Nanobody binding to a pyridoxamine 5'-phosphate oxidase domain protein

Our target is a pyridoxamine 5'-phosphate oxidase N-terminal domain-containing protein from Candidatus Wolfebacteria.

Target sequence: MNLTEKQKELLNRRKVVALATASKDADPQVTFVEINLVEDDDLVFTDNQMTTARNNILENGKVVLMAFEQDYGYCLKLFGTAQYHTGGERFEYVKHLADNEGFSPRAAVVITIEHVIEFS

Starting nanobody, numbered sequentially along the chain: QVQLVESGGGLVQVGGSLRLSCVVSGSGFRILEYGWYRQAPGKRREMVADILSSGLPDYAGSVKGRFTISRDNAKKTSYLQMNNVKPEDTGVYYCRLITNDEYWGQGTQVTVSS

Modelled complex:
């Protein structure tokens, strides 16, 4: 599913977002992540320090992201499937990001966007 | 263990300037965002400014042009430079830190007097 230009604009400006995951037993987890790349139908962020969220993603990959304007006048809820890459092109991309200097990225997490809810 | 300490609060005259600092201790984590929030008595806590790891800042409309947020990644410190302060800037200022989790400081009082 392709993101609109308005949705991409928000995600490129408000990059620190809440990431919701769940175990196969529906035990929920919320953590914060920084979006490193916004493309038409996917997002990329880096696993530097994830714990429970990493385990959940490896188990089932179902995720929700939430992003919003500082005044909550425009909000996005993004539903998708996460893939955990410890090698390949996406991993090389995040490994060489200046924002990751001083850290040892473990993976690139790629979210394929399946549907979006806009609200305010 | 992540800990934050705000400093630099105090009494400041209307139209004056004040600089707040938020110093983060601990290691083994990446700081995604610093934020400064404030709360006046009887009001909800409100966002003042935040700054991403890239250095990109964002501001509440009420402080834009008067306040400047910055960060020094080497010192694990954020600064809030408050210029041309107004009586409505009075309140407790909290540092908010985002890693994979959220942390708050204990706050520092800013009082703007005529």
């Amino acid at each position: 599913m392709n993101l609109t230009e308005k949705q991409k604009e928000l995600l490129n400006r408000r990059k620190v977002v809440a990431l919701a995951t769940a175990s196969k037993d529906a035990d929920p987890q919320v953590t914060f992540v920084e979006i490193n790349l916004v493309e038409d139908d996917d997002l990329v962020f880096t696993d530097n320090q994830m714990t429970t969220a990493r385990n959940n993603i490896l188990e089932n990959g179902k995720v929700v992201l939430m992003a919003f304007e500082q005044d909550y006048g425009y909000c996005l809820k993004l539903f998708g499937t996460a893939q955990y890459h410890t090698g390949g092109e996406r991993f090389e991309y995040v490994k060489h990001l200046a924002d990751n200097e001083g850290f040892s990225p473990r993976a690139a997490v790629v979210i394929t966007i399946e549907h979006v809810i806009e609200f305010s | 263990q992540v800990q934050l300490v705000e400093s630099g609060g105090g009494l400041v005259q209307v139209g004056g300037s004040l600089r707040l600092s938020c110093v983060v201790s601990g290691s083994g984590f990446r700081i995604l965002e610093y934020g400064w929030y404030r709360q006046a008595p009887g009001k909800r806590r409100e966002m003042v400014a935040d700054i991403l790891s890239s250095g990109l800042p964002d501001y509440a409309g009420s402080v834009k042009g008067r306040f400047t947020i910055s960060r020094d990644n080497a010192k694990k410190t954020s600064y809030l430079q408050m210029n041309n302060v107004k009586p409505e800037d009075t309140g407790v200022y909290y540092c908010r830190l985002i890693t994979n989790d959220e942390y708050w400081g204990q706050g520092t009082q800013v009082t703007v007097s005529s």

All the structures and effects we discuss are computed, not measured, and real binding may differ.

1. Carrying R30T, the binder is predicted to interact far more weakly than the starting design, our template. Arg30, in CDR1, forms a salt bridge with the target's Glu34, hydrogen bonds to its Gln49, Asp99 and Asn100, and lies against Phe103. With threonine, the model cannot place the binder reliably. A short, neutral side chain presumably cannot serve this acidic patch.

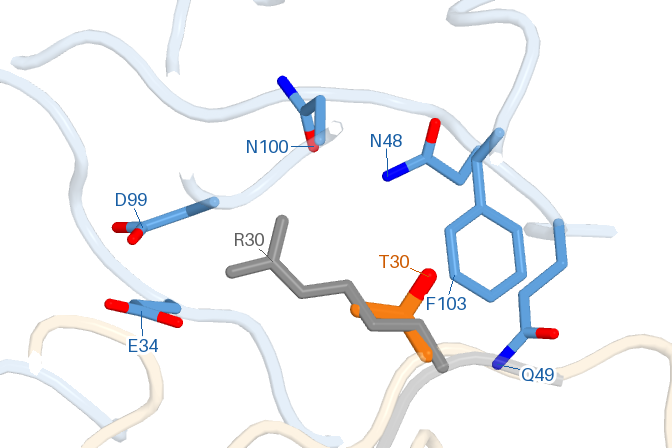
R30T near target Glu34, Gln49, Asp99, Asn100 and Phe103, with the old side chain gray, the new one orange and target residues blue. Dashes in these pictures mark polar contacts in a single prediction; only those that persist from model to model count as bonds in the text.

2. With G28I and N100D together, predicted binding comes out weaker than for the template. Gly28, in CDR1, only grazes target Gln49, while the binder's Asn100, in CDR3, makes backbone hydrogen bonds with Thr31 and Phe32 on a target strand. The mutant's placement is uncertain, so we cannot tell whether the added bulk or the added charge is responsible.

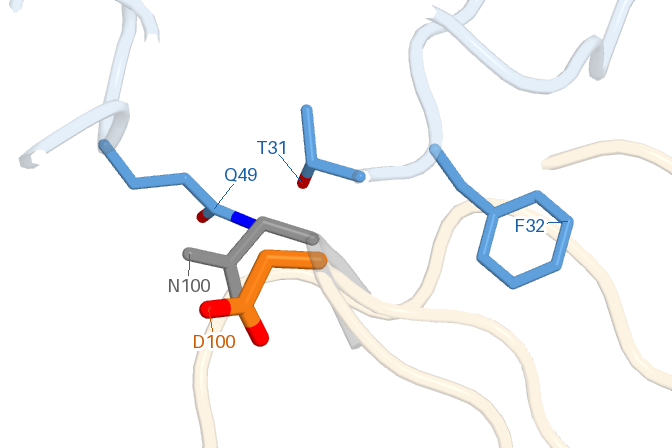
N100D beside target Thr31, Phe32 and Gln49.

3. The N100W mutant's modelled grip is far looser than the template's. Again there is no trustworthy binding geometry. The original contacts with target Thr31 and Phe32 run through the backbone, yet the side chain evidently matters. A large indole may keep CDR3 from approaching the strand closely enough.

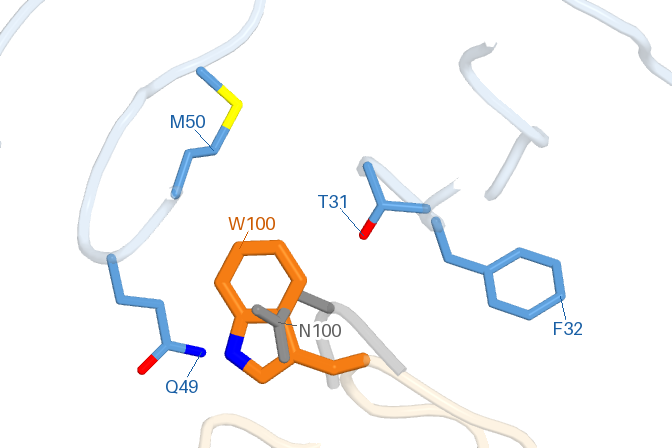
N100W with target Thr31, Phe32, Gln49 and Met50.

4. Against the template, R30K is predicted to give a better binder. Lysine keeps the salt bridge to target Glu34, the hydrogen bonds and the contact with Phe103, giving up only the close packing against Asp99. The contacts do not explain the gain, though a slimmer positive group may fit more easily. This mutant becomes the template.

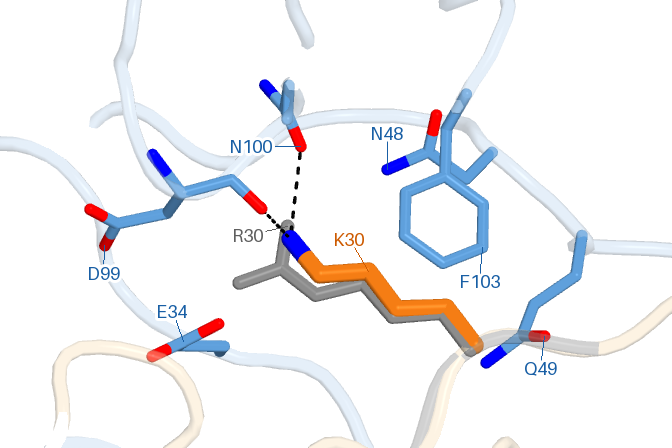
R30K among target Glu34, Gln49, Asp99, Asn100 and Phe103.

5. Carrying T99V, the binder forms a weaker predicted interaction than the template. This CDR3 swap replaces a hydroxyl with a methyl group and leaves the shape much the same. Either residue just brushes target Phe32 and Gln49, so the contacts offer no explanation.

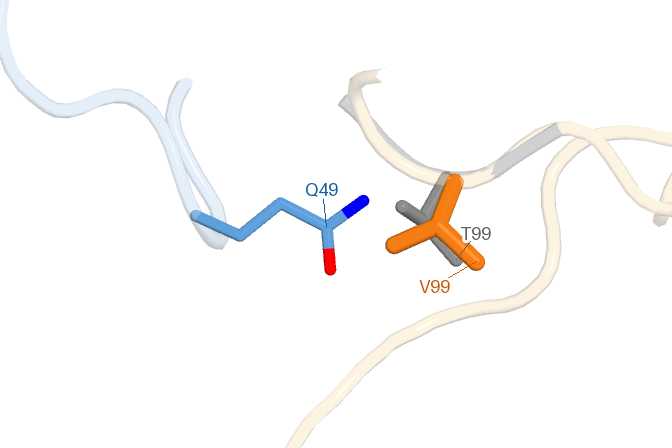
T99V next to target Gln49.

6. With K30I, computed binding comes out weaker. Isoleucine rests against target Asn48, Gln49 and Phe103 and retains the backbone hydrogen bond to Gln49. But the salt bridge to Glu34 and the bonds to the target's Asp99 and Asn100 are gone, and the binder's Leu32 loses touch with Glu34. Nonpolar contact seems a poor substitute for a long, positive side chain.

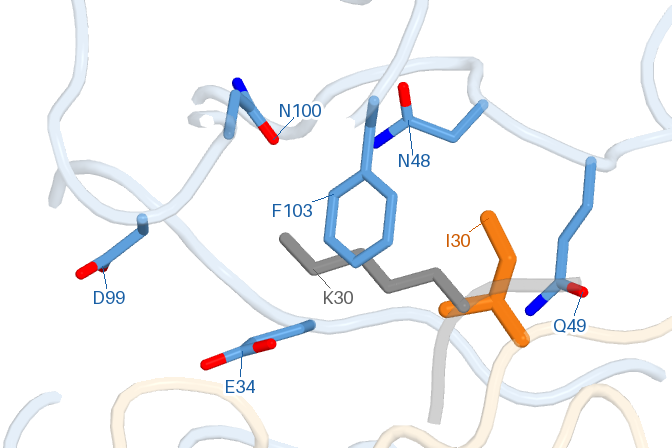
K30I with target Glu34, Asn48, Gln49, Asp99, Asn100 and Phe103.

7. The mutant with F29K and L56R has a tighter predicted grip than before. Both old residues only skim the target. In CDR1, Lys29 now lies along target Gln49 and hydrogen bonds to its backbone; in CDR2, Arg56 bonds to the backbone of target Asn12 and Arg13. The binder's Asn100 gains a bond to Gln49, while its Asp58 loses salt bridges to Arg13 and Arg14, and its Glu33 leaves Val16. Long hydrogen-bond donors plausibly suit these backbone oxygens, though this mutant cannot divide the credit. Both swaps enter the template.

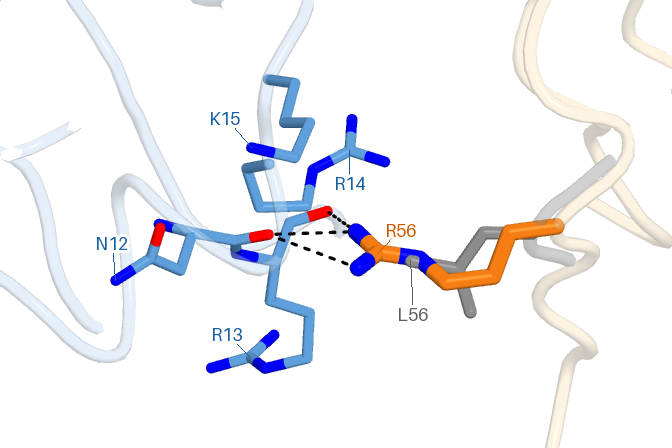
L56R beside target Asn12, Arg13, Arg14 and Lys15.

8. Against the template, D101Y is predicted to give a poorer binder. At this CDR3 position, tyrosine meets target Phe32 as lightly as aspartate does. The changes lie elsewhere: the binder's Asn100 loses its hydrogen bonds to Gln49, and its Arg96 sits near the like charge of target Arg14. Asp101 may help indirectly, by shaping the loop or offsetting positive charge.

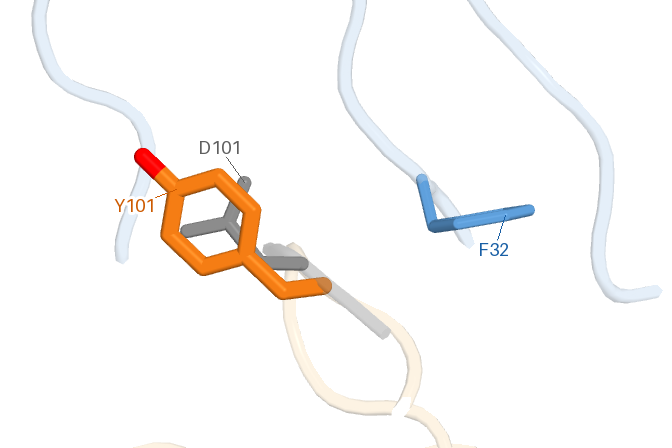
D101Y near target Phe32.

9. Carrying L32D, the binder is expected to interact far more weakly. Leu32, in CDR1, nestles against Val16, Phe32, Val33 and Glu34 on the target's strands. Aspartate keeps only the Glu34 contact, putting negative charge beside negative charge. The binder's Glu33 regains Val16, but Lys30 and Arg56 both lose hydrogen bonds. We have probably traded a hydrophobic anchor for a repulsion.

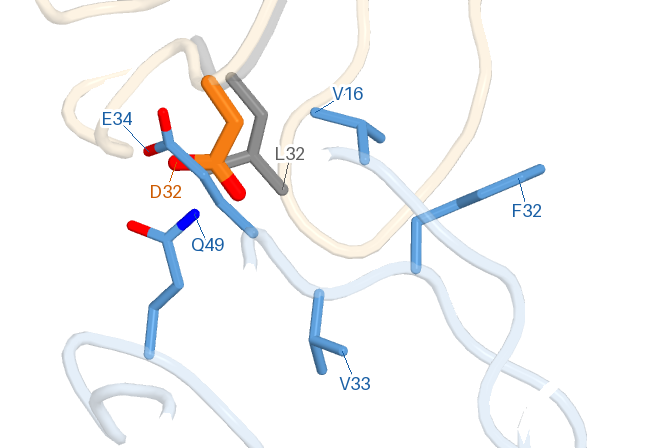
L32D against target Val16, Phe32, Val33 and Glu34.

10. With K30R and S54E, predicted binding comes out far weaker than for the template. Arg30 reproduces the lysine's contacts. In CDR2, where Ser54 scarcely reaches target Asp99, glutamate gains a salt bridge to Lys15 but sits near the acidic Glu34 and Asp99. The binder's Arg56 also approaches the positive Lys15, and its Asn100 loses a bond to Gln49. Repulsion is a plausible cause, but arginine already trailed lysine at position 30, so both swaps may contribute.

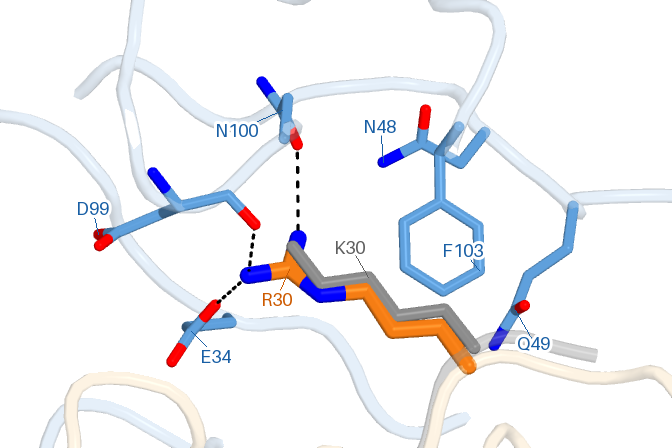
K30R with target Glu34, Gln49, Asp99, Asn100 and Phe103.

11. The T99V mutant, now made on the template containing Lys29 and Arg56, has a far looser modelled grip. Once more, the faint contacts with target Phe32 and Gln49 are unchanged and explain nothing. The threonine hydroxyl might support the shape of CDR3, but that is conjecture.

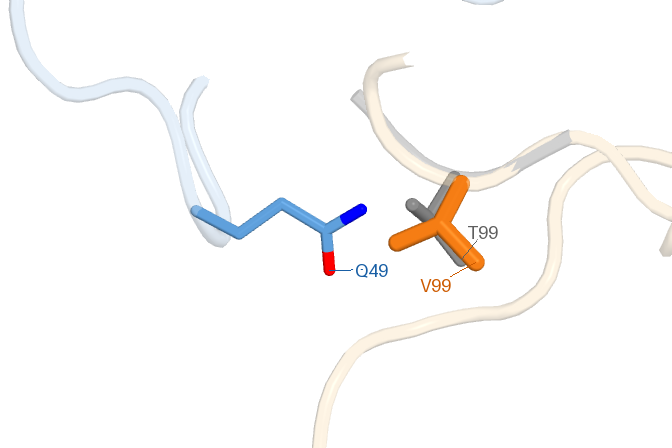
T99V alongside target Gln49.

12. Against the template, D58S is predicted to leave binding about unchanged. Asp58, in CDR2, has already lost its salt bridges in this template, and like serine it makes only glancing contact with target Gln70. There seems little to lose, and the template keeps its aspartate.

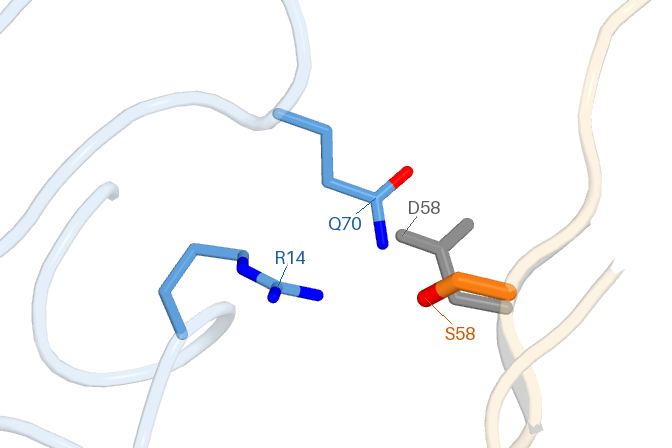
D58S near target Arg14 and Gln70.

13. Carrying S53W, the binder forms a stronger predicted interaction than the template. Ser53, in CDR2, hydrogen bonds to target Glu34. Tryptophan instead bonds to the backbone of Asp99 and lies against Asp99 and Phe103. The binder's Glu33 gains a salt bridge to Arg14, while Lys30 loses its bond to the target's Asn100. The indole likely helps by combining a broad nonpolar face with a hydrogen-bond donor. We carry it forward.

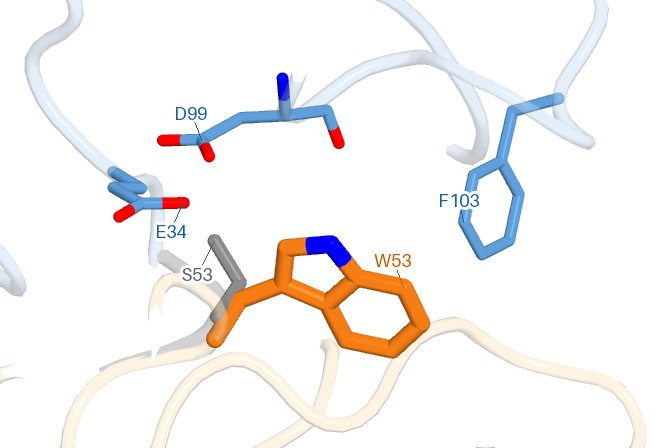
S53W with target Glu34, Asp99 and Phe103.

14. With S54T, computed binding comes out weaker than for the new template. Threonine presses against target Asp99, which serine hardly reaches. More contact need not help: the extra methyl group may crowd the acid or strain the CDR2 turn, although the contacts alone do not settle this.

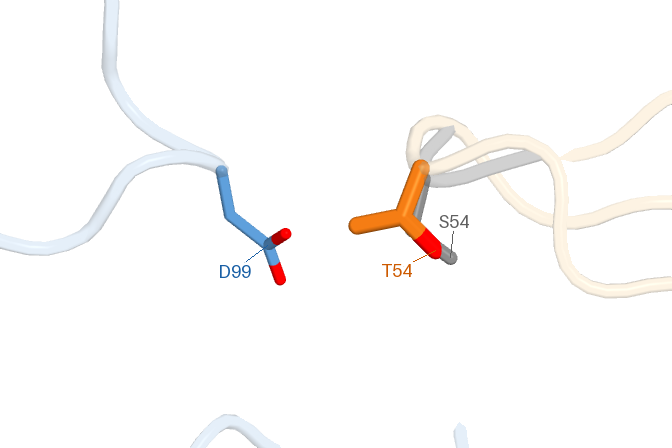
S54T beside target Asp99.

15. The mutant with E33H and R56L has a looser predicted grip. In CDR1, histidine keeps Glu33's contact with target Val16 but not its salt bridge to Arg14. Leucine cannot make Arg56's bonds to the backbone of Asn12 and Arg13. The binder's Trp53 also loses Asp99, and its Asp50 loses a bond to Gln70. Renewed contacts, from Lys30 to the target's Asn100 and from Asp58 to Arg13, apparently do not compensate. Either swap could be responsible.

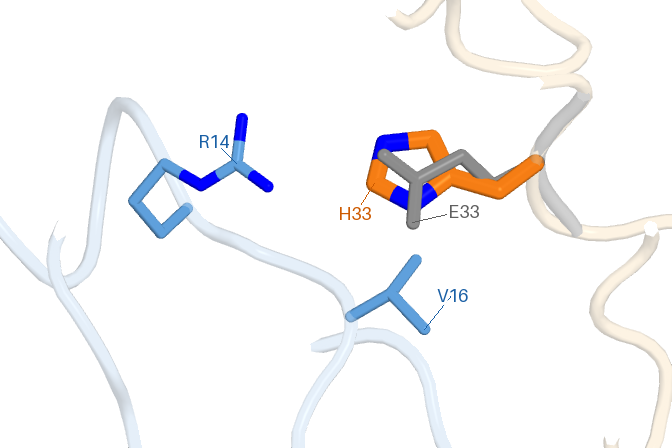
E33H near target Arg14 and Val16.

16. Against the template, L32K with I98A is predicted to give a far poorer binder. Leu32 and, from CDR3, Ile98 both cover target Val16 and Phe32. With one charged and the other shortened, the model finds no dependable docking. Losing that shared hydrophobic cover is a likely reason, though the swaps cannot be separated.

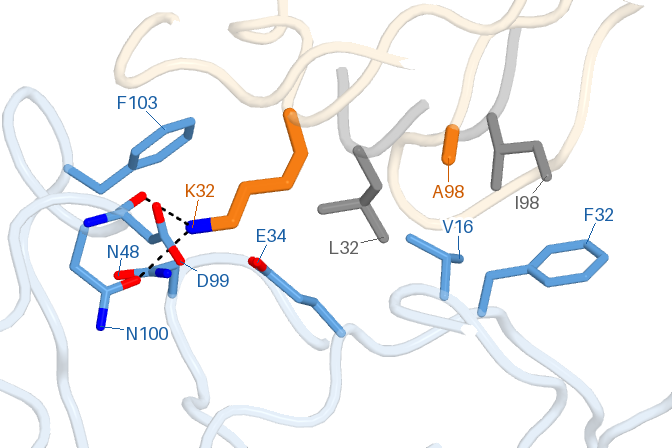
L32K and I98A with target residues including Val16, Phe32 and Glu34.

17. Carrying K29F, the binder is expected to interact more weakly than the template. The restored phenylalanine only brushes target Gln49 and Phe103. Lysine's packing and hydrogen bond at Gln49 disappear, as does a bond from the binder's Asn100 to the same residue. This single reversal shows that Lys29 helps in its own right, probably by supporting the polar network around Gln49.

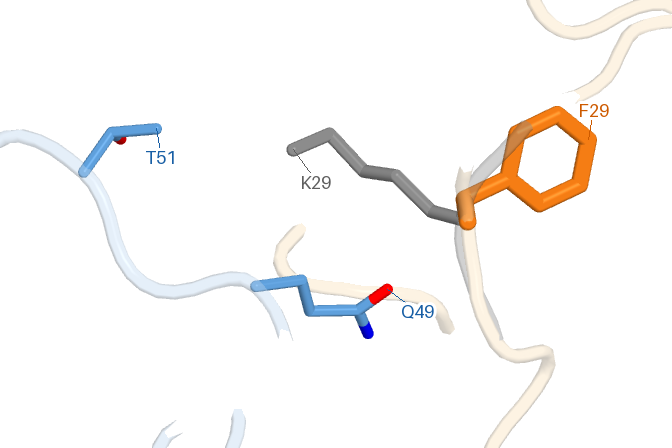
K29F beside target Gln49 and Thr51.

18. With D50G and L52V, both in CDR2, predicted binding comes out far weaker. Glycine gives up Asp50's salt bridge to target Arg14 and hydrogen bond to Gln70. Leu52 rests on Lys15, whereas the shorter valine just grazes Val16. The binder seems to shift: Arg56, Asp58 and Tyr59 pick up contacts with target Arg13, Arg14 and Gln70, respectively, while Trp53 and the binder's Asn100 lose hydrogen bonds. The original pair may help seat the whole interface.

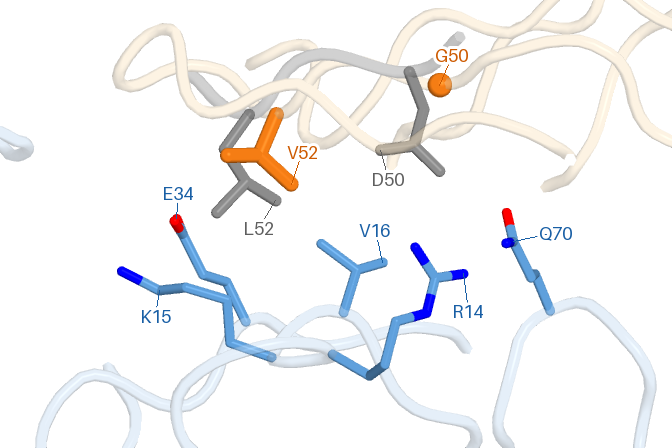
D50G and L52V with target Arg14, Lys15, Val16, Glu34 and Gln70.

19. The mutant with E33W and I98D has a far looser modelled grip than the template. Tryptophan removes the charge that pairs with target Arg14, and aspartate puts a charge where Ile98 meets the nonpolar Val16 and Phe32. Either could be costly, but the predicted arrangement is too uncertain to show new contacts.

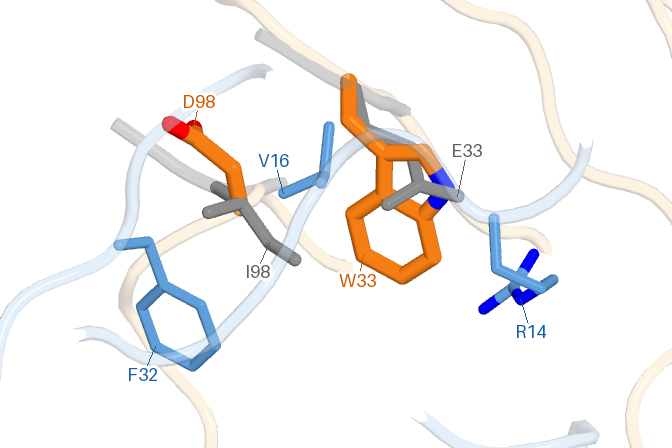
E33W and I98D laid onto the template's pose, with target Arg14, Val16 and Phe32.

The best design overall is mutant 13, which carries F29K, R30K, S53W and L56R. It is predicted to bind far better than the starting nanobody, with a confidently modelled interface.

Final sequence: QVQLVESGGGLVQVGGSLRLSCVVSGSGKKILEYGWYRQAPGKRREMVADILWSGRPDYAGSVKGRFTISRDNAKKTSYLQMNNVKPEDTGVYYCRLITNDEYWGQGTQVTVSS

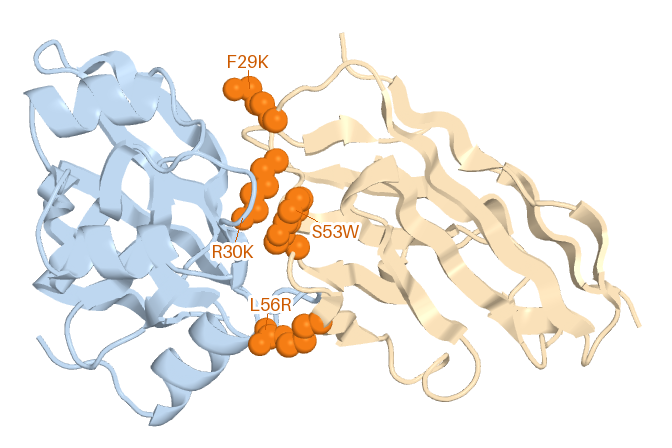
The final complex, with the target pale blue, the binder pale orange and side chains that differ from the start as orange spheres.

So what does this target want? The predictions favor a hydrophobic center, with the binder's Leu32 and Ile98 covering target Val16 and Phe32. Beside it, the binder's Asn100 bonds to the Thr31–Phe32 strand and to Gln49. At the edges, binder residues Met47, Leu52 and Glu102 rest on target Gln70, Lys15 and Phe32, respectively.

Around that center, they favor matched polar chemistry. Lys29 engages target Gln49. Position 30 needs a long, positive side chain, preferably lysine, which in the final model bonds to Gln49 and Asp99, although its earlier salt bridge to Glu34 is no longer evident. Trp53 supplies an aromatic face and a donor for target Phe103 and Asp99. The acidic Glu33 and Asp50 pair with target Arg14, and Arg56 reaches the backbone of Asn12 and Arg13. Our evidence for binder positions 33, 50, 52, 56 and 98 comes only from paired swaps.

The predictions argue against charge in the hydrophobic center, a neutral residue at binder position 30, a bulky one at 100, and enlarging Ser54. They also favor keeping the binder's Thr99 and Asp101, which seem to matter even though they hardly meet the target.